The target is cytochrome c oxidase assembly factor 6 homolog from Mercenaria mercenaria: MQKSEEAQVSTMSAPPNKQERQKCYVARDAHFKCLEEHNDDIYKCTATLAEFEKNCPKMWVKHFERTRERLLLDKLRQQGRAASNS

The starting nanobody, numbered sequentially along its chain, is: QVQLVESGGGLVQAGGSLRLSCAASGATGGILQMTWFRQAPGKEREFVAAVTISLGRTTYLPSVKGRFTISRDNAKNTVYLQMSSLKPEDTAVYYCGGSERSSTITVSRYDYWGQGTQVTVSS

Here is the predicted structure of the unmutated complex.
């Protein structure tokens, strides 16, 4: 019986499947690209933030943001070292 | 535990300036972003300005952009809000918030709050 609708309720209580993960990654990448293009001005990226939060588990959103902060800081440090070696 | 303490509020004439401070103490290592919000009587708490702790990137409410400047002093674990060209509409209690999220202006995404400091702008 189409308790597949009940099965879809269970996907809300279970880890994301492959399609849900792909939607999350697409939304994440779109949001981080928006931030990059607008110098992290959050007000220019509220629509992509909404999609990011809608399509990704809450703990994944926190993880991706912390990872992005680390990667941006590492990139800045590498640029500083490259400039000093030139 | 994280404690946030705001200071620097007061009464000022329109066109004047104030500098708010938010001193953070305790286990602050999880905080990615520090933010000022404000709340006028009978209104919801409104985002004003944010700064990321690691890279110092800033975001401003459009109506204060160009008039307010958020900054940080990581050695003192303190965030500042320099307010200039103040208007009566800026009258509010200003709250410092800390979030383990970045890229957010939404009150519910903030994990830590100070007690607030009153800013009153008279015409």
């Amino acid at each position: 019986m189409q308790k597949s609708e009940e099965a879809q309720v269970s996907t809300m209580s279970a880890p994301p499947n492959k399609q849900e993960r792909q939607k999350c990654y697409v939304a994440r990448d779109a949001h981080f690209k928006c931030l990059e293009e607008h110098n992290d001005d959050i007000y220019k990226c509220t629509a992509t933030l909404a999609e990011f939060e809608k399509n990704c588990p809450k703990m994944w959103v926190k993880h991706f943001e912390r990872t992005r902060e680390r990667l941006l800081l590492d990139k800045l440090r590498q640029q500083g070292r490259a400039a000093s070696n030139s | 535990q994280v404690q946030l303490v705001e200071s620097g509020g007061g009464l000022v004439q329109a066109g004047g300036s104030l500098r708010l401070s938010c001193a953070a103490s305790g286990a602050t290592g999880g905080i990615l972003q520090m933010t000022w919000f404000r709340q006028a009587p009978g209104k919801e708490r409104e985002f004003v300005a944010a700064v990321t702790i690691s890279l110092g990137r800033t975001t401003y409410l459009p109506s204060v952009k160009g008039r307010f400047t958020i900054s940080r002093d990581n050695a003192k674990n303190t965030v500042y809000l320099q307010m200039s060209s103040l208007k009566p509409e800026d009258t509010a209690v200003y709250y410092c918030g800390g979030s383990e999220r970045s890229s957010t202006i939404t009150v519910s995404r903030y994990d830590y709050w100070g007690q607030g400091t009153q800013v009153t702008v008279s015409s």

All structures and binding outcomes here are computed predictions, with no experiment behind them.

## Trial 1: R101M/I105W

Both substitutions fall in the binder's CDR3. R101 forms salt bridges with target E53 and E65 and lies against V61, while I105 rests on target I42 and Y43. Compared with the starting design, R101M/I105W is predicted to reduce affinity sharply and is dropped. The variant cannot be placed reliably on the target, so lost charge pairing and the bulk of tryptophan are only possible explanations.

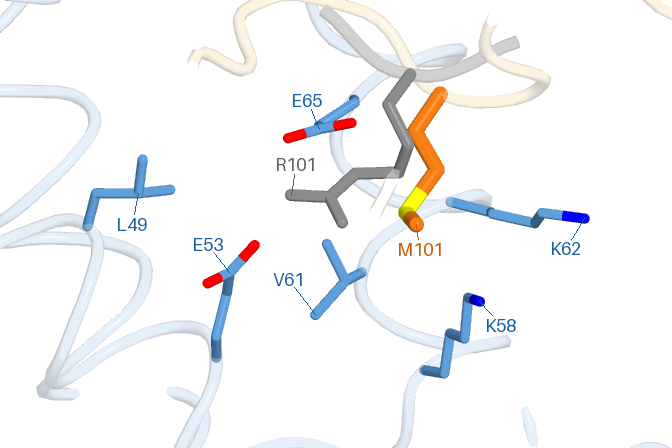
R101M beside target E53, V61 and E65, with the old side chain gray, the new one orange and target residues blue. Dashes in these pictures mark polar contacts in a single prediction; the text follows the consensus of the predictions, so the two can differ.

## Trial 2: T104E

The binder's CDR3 residue T104 only grazes target I42 and L49. The T104E variant is predicted to bind worse, so the starting design stays. The glutamate finds no lasting partner, and its charge is probably a poor fit beside these nonpolar side chains.

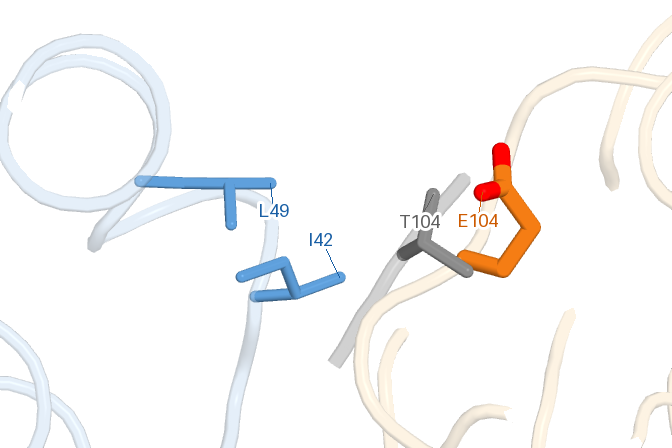
T104E near target I42 and L49.

## Trial 3: L55G/R101A

Binder L55, in CDR2, leans on target L72 and L73, and R101 pairs with target E53 and E65. Set against the starting design, L55G/R101A is a weaker predicted binder and is discarded. No dependable pose emerges. Stripping away a leucine that meets other leucines could cost hydrophobic contact, though the alanine may also contribute.

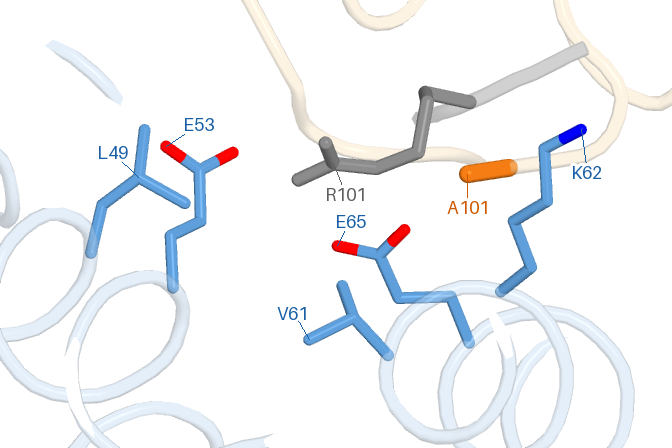
R101A with target E53, V61 and E65.

## Trial 4: G29L

G29, in the binder's CDR1, makes only glancing contact with target R66. With G29L, the modelled complex seems just as tightly bound, and the substitution is not kept. Leucine hardly reaches R66 either, which suggests that this position is too peripheral for extra bulk to matter.

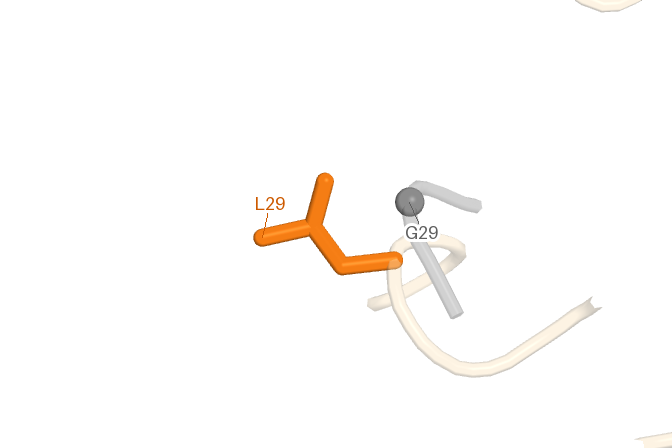
G29L, with no target residue close enough to draw.

## Trial 5: R101G

This substitution removes the binder side chain that bridges target E53 and E65 and touches V61. The predicted interaction benefits, and R101G becomes the best design so far.

Glycine merely brushes target K62 and E65, but binder S102 now hydrogen-bonds to target E69, and framework L61 meets target Y43. Binder T59 loses its hydrogen bond to the target's D40 backbone. Glycine's small size and backbone freedom may let CDR3 settle differently, outweighing the lost salt bridges.

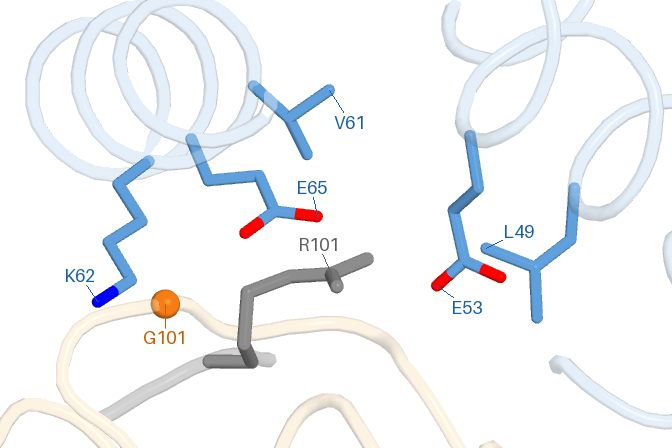
R101G with target E53, K62 and E65.

## Trial 6: T59R

Binder T59, in CDR2, sits against target I42 and Y43. Carrying T59R, the binder is expected to bind worse than the best design so far, so threonine stays. Arginine forms a salt bridge with target D40 but gives up the I42 and Y43 contacts, and binder T104 comes away from target L49. An exposed charge pair apparently fails to repay the lost packing.

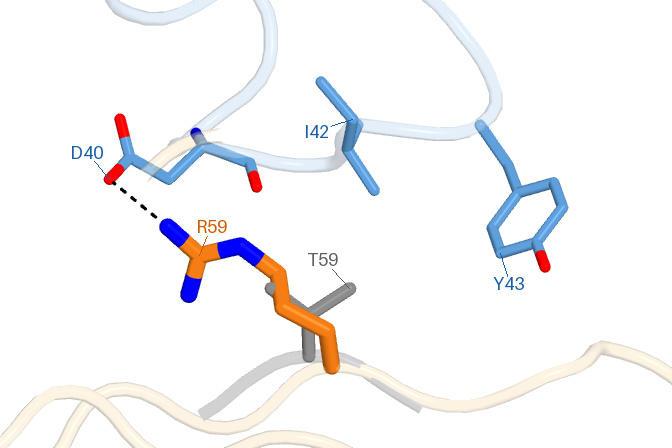
T59R among target D40, I42 and Y43.

## Trial 7: L32Y/S102T

Binder L32, in CDR1, lies along target R66. S102, in CDR3, hydrogen-bonds to target E69 and, through its backbone, to E65. L32Y/S102T is predicted to enhance affinity over the best design so far, and both substitutions are carried forward.

Y32 stays on R66, where an aromatic ring can suit arginine's flat charged group. T102 keeps the E65 bond, while binder T52 and L55 take over contact with E69. These gains may offset the loss of the binder's G30 bond to R66 and T104 contact with L49, and the approach of binder R57 to the like-charged target R68.

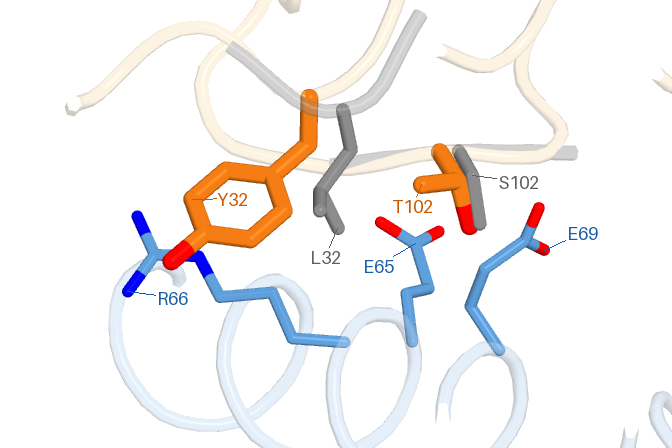
L32Y/S102T with target E65, R66 and E69.

## Trial 8: E100Y/G101A

In the binder's CDR3, E100 forms a salt bridge with target K62 and a backbone hydrogen bond to R66, while G101 skims K62 and E65. The E100Y/G101A variant is predicted to bind far worse and is rejected. Y100 retains neither bond, and A101 scarcely reaches E65. Losing the charge pair, stiffening the loop, or both could be responsible.

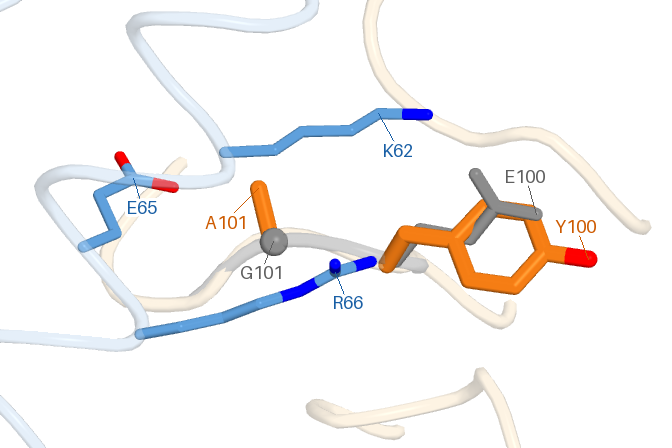
E100Y/G101A beside target K62, E65 and R66.

## Trial 9: T104Q/T106V

In the best design so far, the binder's CDR3 threonines T104 and T106 both hydrogen-bond to target E53. T104Q/T106V is a weaker predicted binder, so both threonines remain. Q104 has no persistent contact, V106 only brushes target L49, and binder T59 leaves target I42 and Y43. Valine lacks a hydroxyl and glutamine may be too long, leaving E53 without these partners.

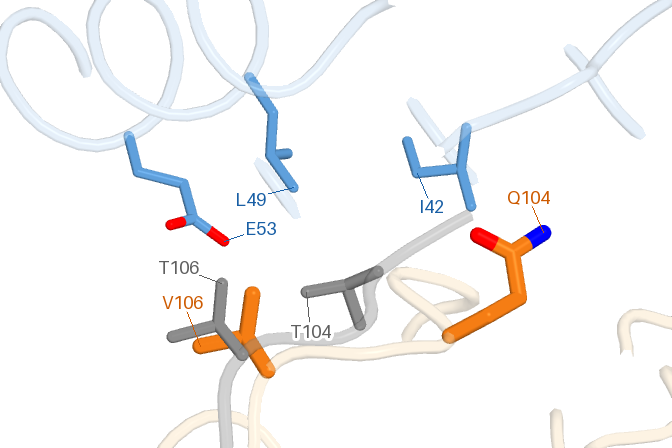
T104Q/T106V near target I42, L49 and E53.

## Trial 10: S103K/R109M

Binder S103 lightly touches several target residues, including L35 and I42. R109, also in CDR3, forms salt bridges with target E53 and E65. With S103K/R109M, the modelled complex seems more tightly bound, making this the best design so far.

K103 reaches target D40, forming a salt bridge and a hydrogen bond to its backbone. M109 settles against target K58, V61 and K62, where methionine plausibly suits the valine and the lysines' hydrocarbon stems. Binder T102 gains a bond to the E65 backbone, although T59 loses its I42 and Y43 contacts and E100 fits less closely against K62. Either substitution could drive the gain.

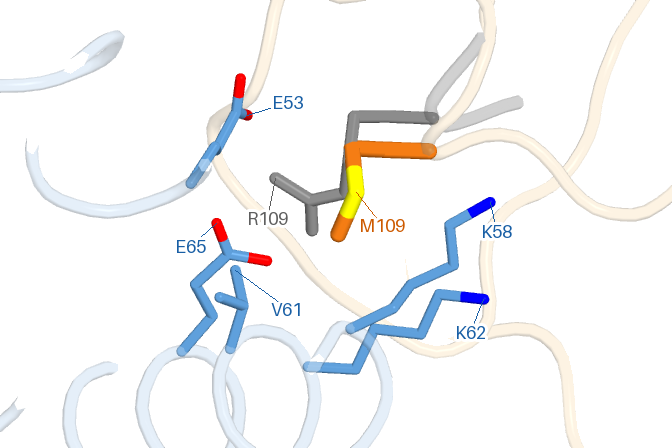
R109M with target E53, K58, V61, K62 and E65.

## Trial 11: Y32L/T106L

Binder Y32 rests on target R66, and T106 hydrogen-bonds to target E53. With Y32L/T106L, the predicted interaction suffers badly, and neither substitution is kept. L32 still contacts R66, while L106 trades E53 for target L49. Binder S54 gains a bond to target E69, but binder R57, T102 and K103 each lose a polar link. The missing hydroxyl at 106 is a plausible cause, though the missing aromatic ring may matter too.

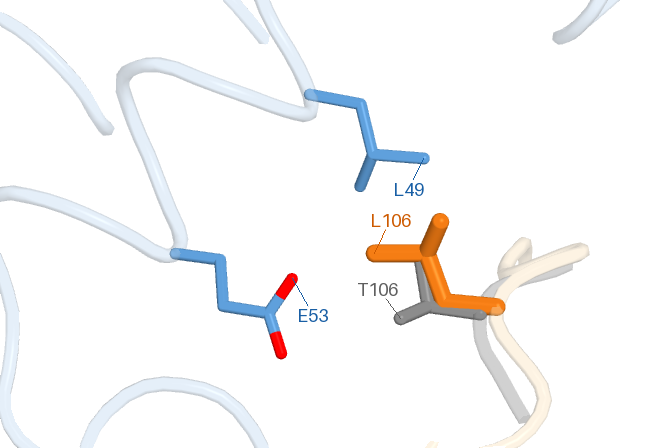
T106L with target L49 and E53.

## Trial 12: Q33L/T52S

Binder Q33, in CDR1, has no consistent contact with the target, while T52, in CDR2, touches and hydrogen-bonds to target E69. Carrying Q33L/T52S, the binder is expected to bind better than the best design so far, which it replaces.

L33 also stays off the target, and S52 preserves the hydrogen bond. Binder R57 loses its salt bridge to E69, but T102 now nestles against target E65, R66 and E69. The smaller serine may make room for this, or L33 may reshape the loops indirectly.

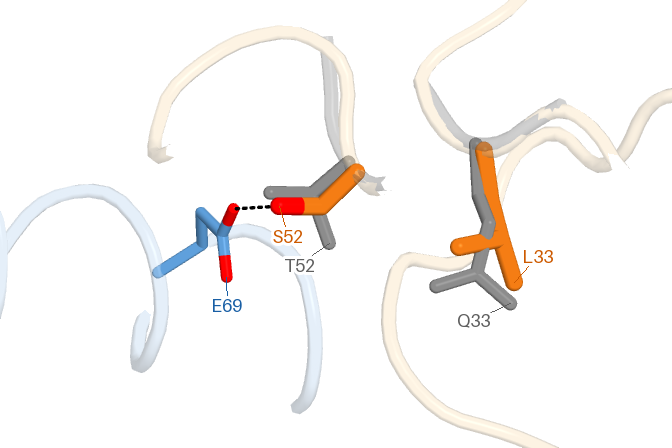
Q33L/T52S with target E69.

## Trial 13: S99Y/T104I

In the binder's CDR3, S99 just reaches target K62, and T104 hydrogen-bonds to target E53. Compared with the best design so far, S99Y/T104I is predicted to reduce affinity greatly and is set aside. Its placement on the target is too uncertain to read contacts from. Isoleucine cannot supply threonine's hydrogen bond, and tyrosine might crowd the loop's base.

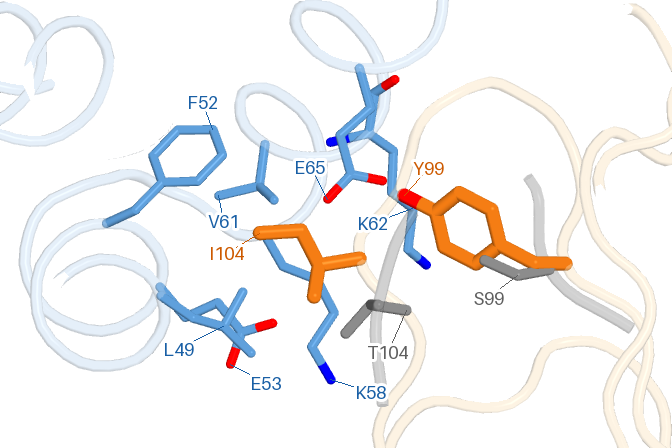
S99Y/T104I laid onto the earlier design's pose, with target L49, E53 and K62.

## Trial 14: G101A/K103T

Binder G101 skims target K62 and E65. K103 pairs with target D40, lies across L35 and I42, and bonds to E65 through its backbone. The G101A/K103T variant is predicted to bind worse and is not adopted. T103 keeps only the backbone bond, while A101 gains contact with K62 and binder T59 returns to target Y43. Threonine probably lacks the reach and charge this site favors, although alanine may also constrain the loop.

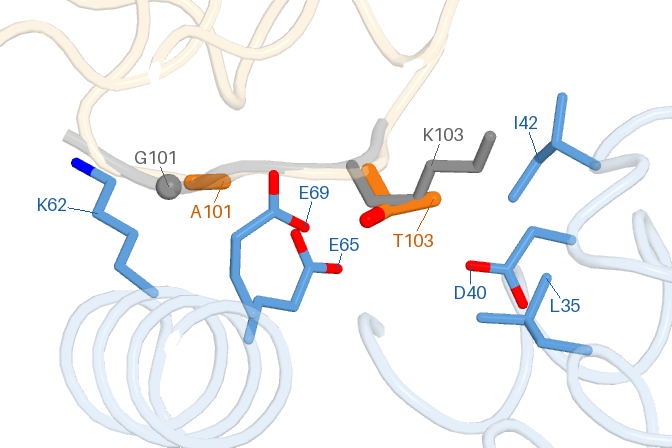
G101A/K103T with target L35, D40, I42, K62 and E65.

## Trial 15: T102R/T106S

Binder T102 fits against target E65, R66 and E69, hydrogen-bonding to E65, while T106 touches and bonds to target E53. Set against the best design so far, T102R/T106S is a much weaker predicted binder and is dropped.

R102 gains a salt bridge with E69 but loses the E65 bonds, and S106 keeps its hydrogen bond with less packing. Binder S54 and T59 gain contacts, whereas Y32 leaves target R66, K103 leaves L35, and L55 loses its bond to E69. These scattered changes suggest a shifted fit, perhaps to accommodate arginine.

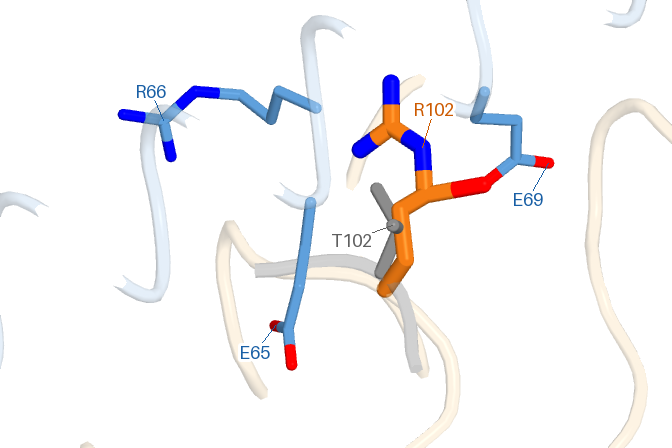
T102R with target E65, R66 and E69.

## Trial 16: G101K/M109K

Binder G101 lies loosely beside target K62 and E65, and M109 covers target K58, V61 and K62. With G101K/M109K, the modelled complex seems far more loosely bound, so neither substitution is retained. The prediction settles on no trustworthy arrangement. Placing lysines beside the target's own may cause repulsion, and position 101 also loses glycine's flexibility.

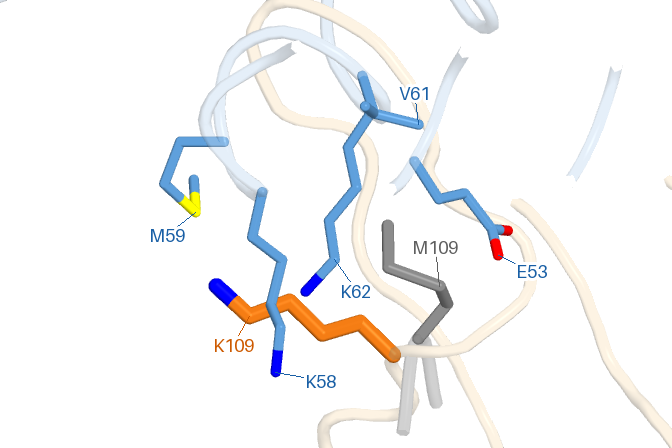
M109K laid onto the earlier design's pose, with target K58, V61 and K62.

## What this target wants

The overall best design comes from trial 12 and carries L32Y/Q33L/T52S/R101G/S102T/S103K/R109M. It is predicted to bind far better than the start, with a confidently modelled interface. Its sequence is: QVQLVESGGGLVQAGGSLRLSCAASGATGGIYLMTWFRQAPGKEREFVAAVSISLGRTTYLPSVKGRFTISRDNAKNTVYLQMSSLKPEDTAVYYCGGSEGTKTITVSMYDYWGQGTQVTVSS

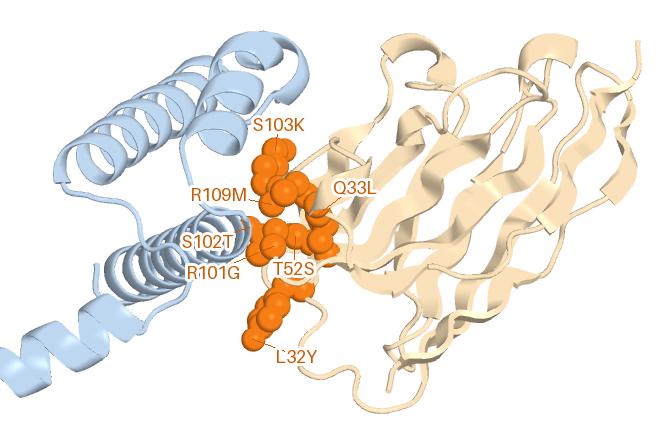
The final complex, with the target pale blue, the binder pale orange and side chains that differ from the start as orange spheres.

The predictions favor a binder whose CDR3 carries most of the interface across the target's helices. They favor glycine at 101, a compact threonine at 102 against target E65, R66 and E69, and a long, positive lysine at 103 reaching D40. Threonines at 104 and 106 offer hydroxyls to target E53. Nonpolar I105 covers target I42, Y43 and L49, and M109 covers K58, V61 and K62.

Around this core, binder Y32 and the backbone of E100 hold target R66, S52 bonds to E69, and L55 meets L72 and L73. Binder R57 and D111 pair with target D40 and K62 respectively, while framework F47 and P62 rest on Y43. Many of these preferences come from paired substitutions or untested positions, so individual contributions remain uncertain.

The predictions argue against side chains at binder position 101, replacing the threonines facing target E53, and adding positive charge beside target K58 and K62. They also caution against chasing salt bridges: variants that gain one through arginine at 59 or 102 fare worse, while those that give up the arginines at 101 for glycine and at 109 for methionine fare better.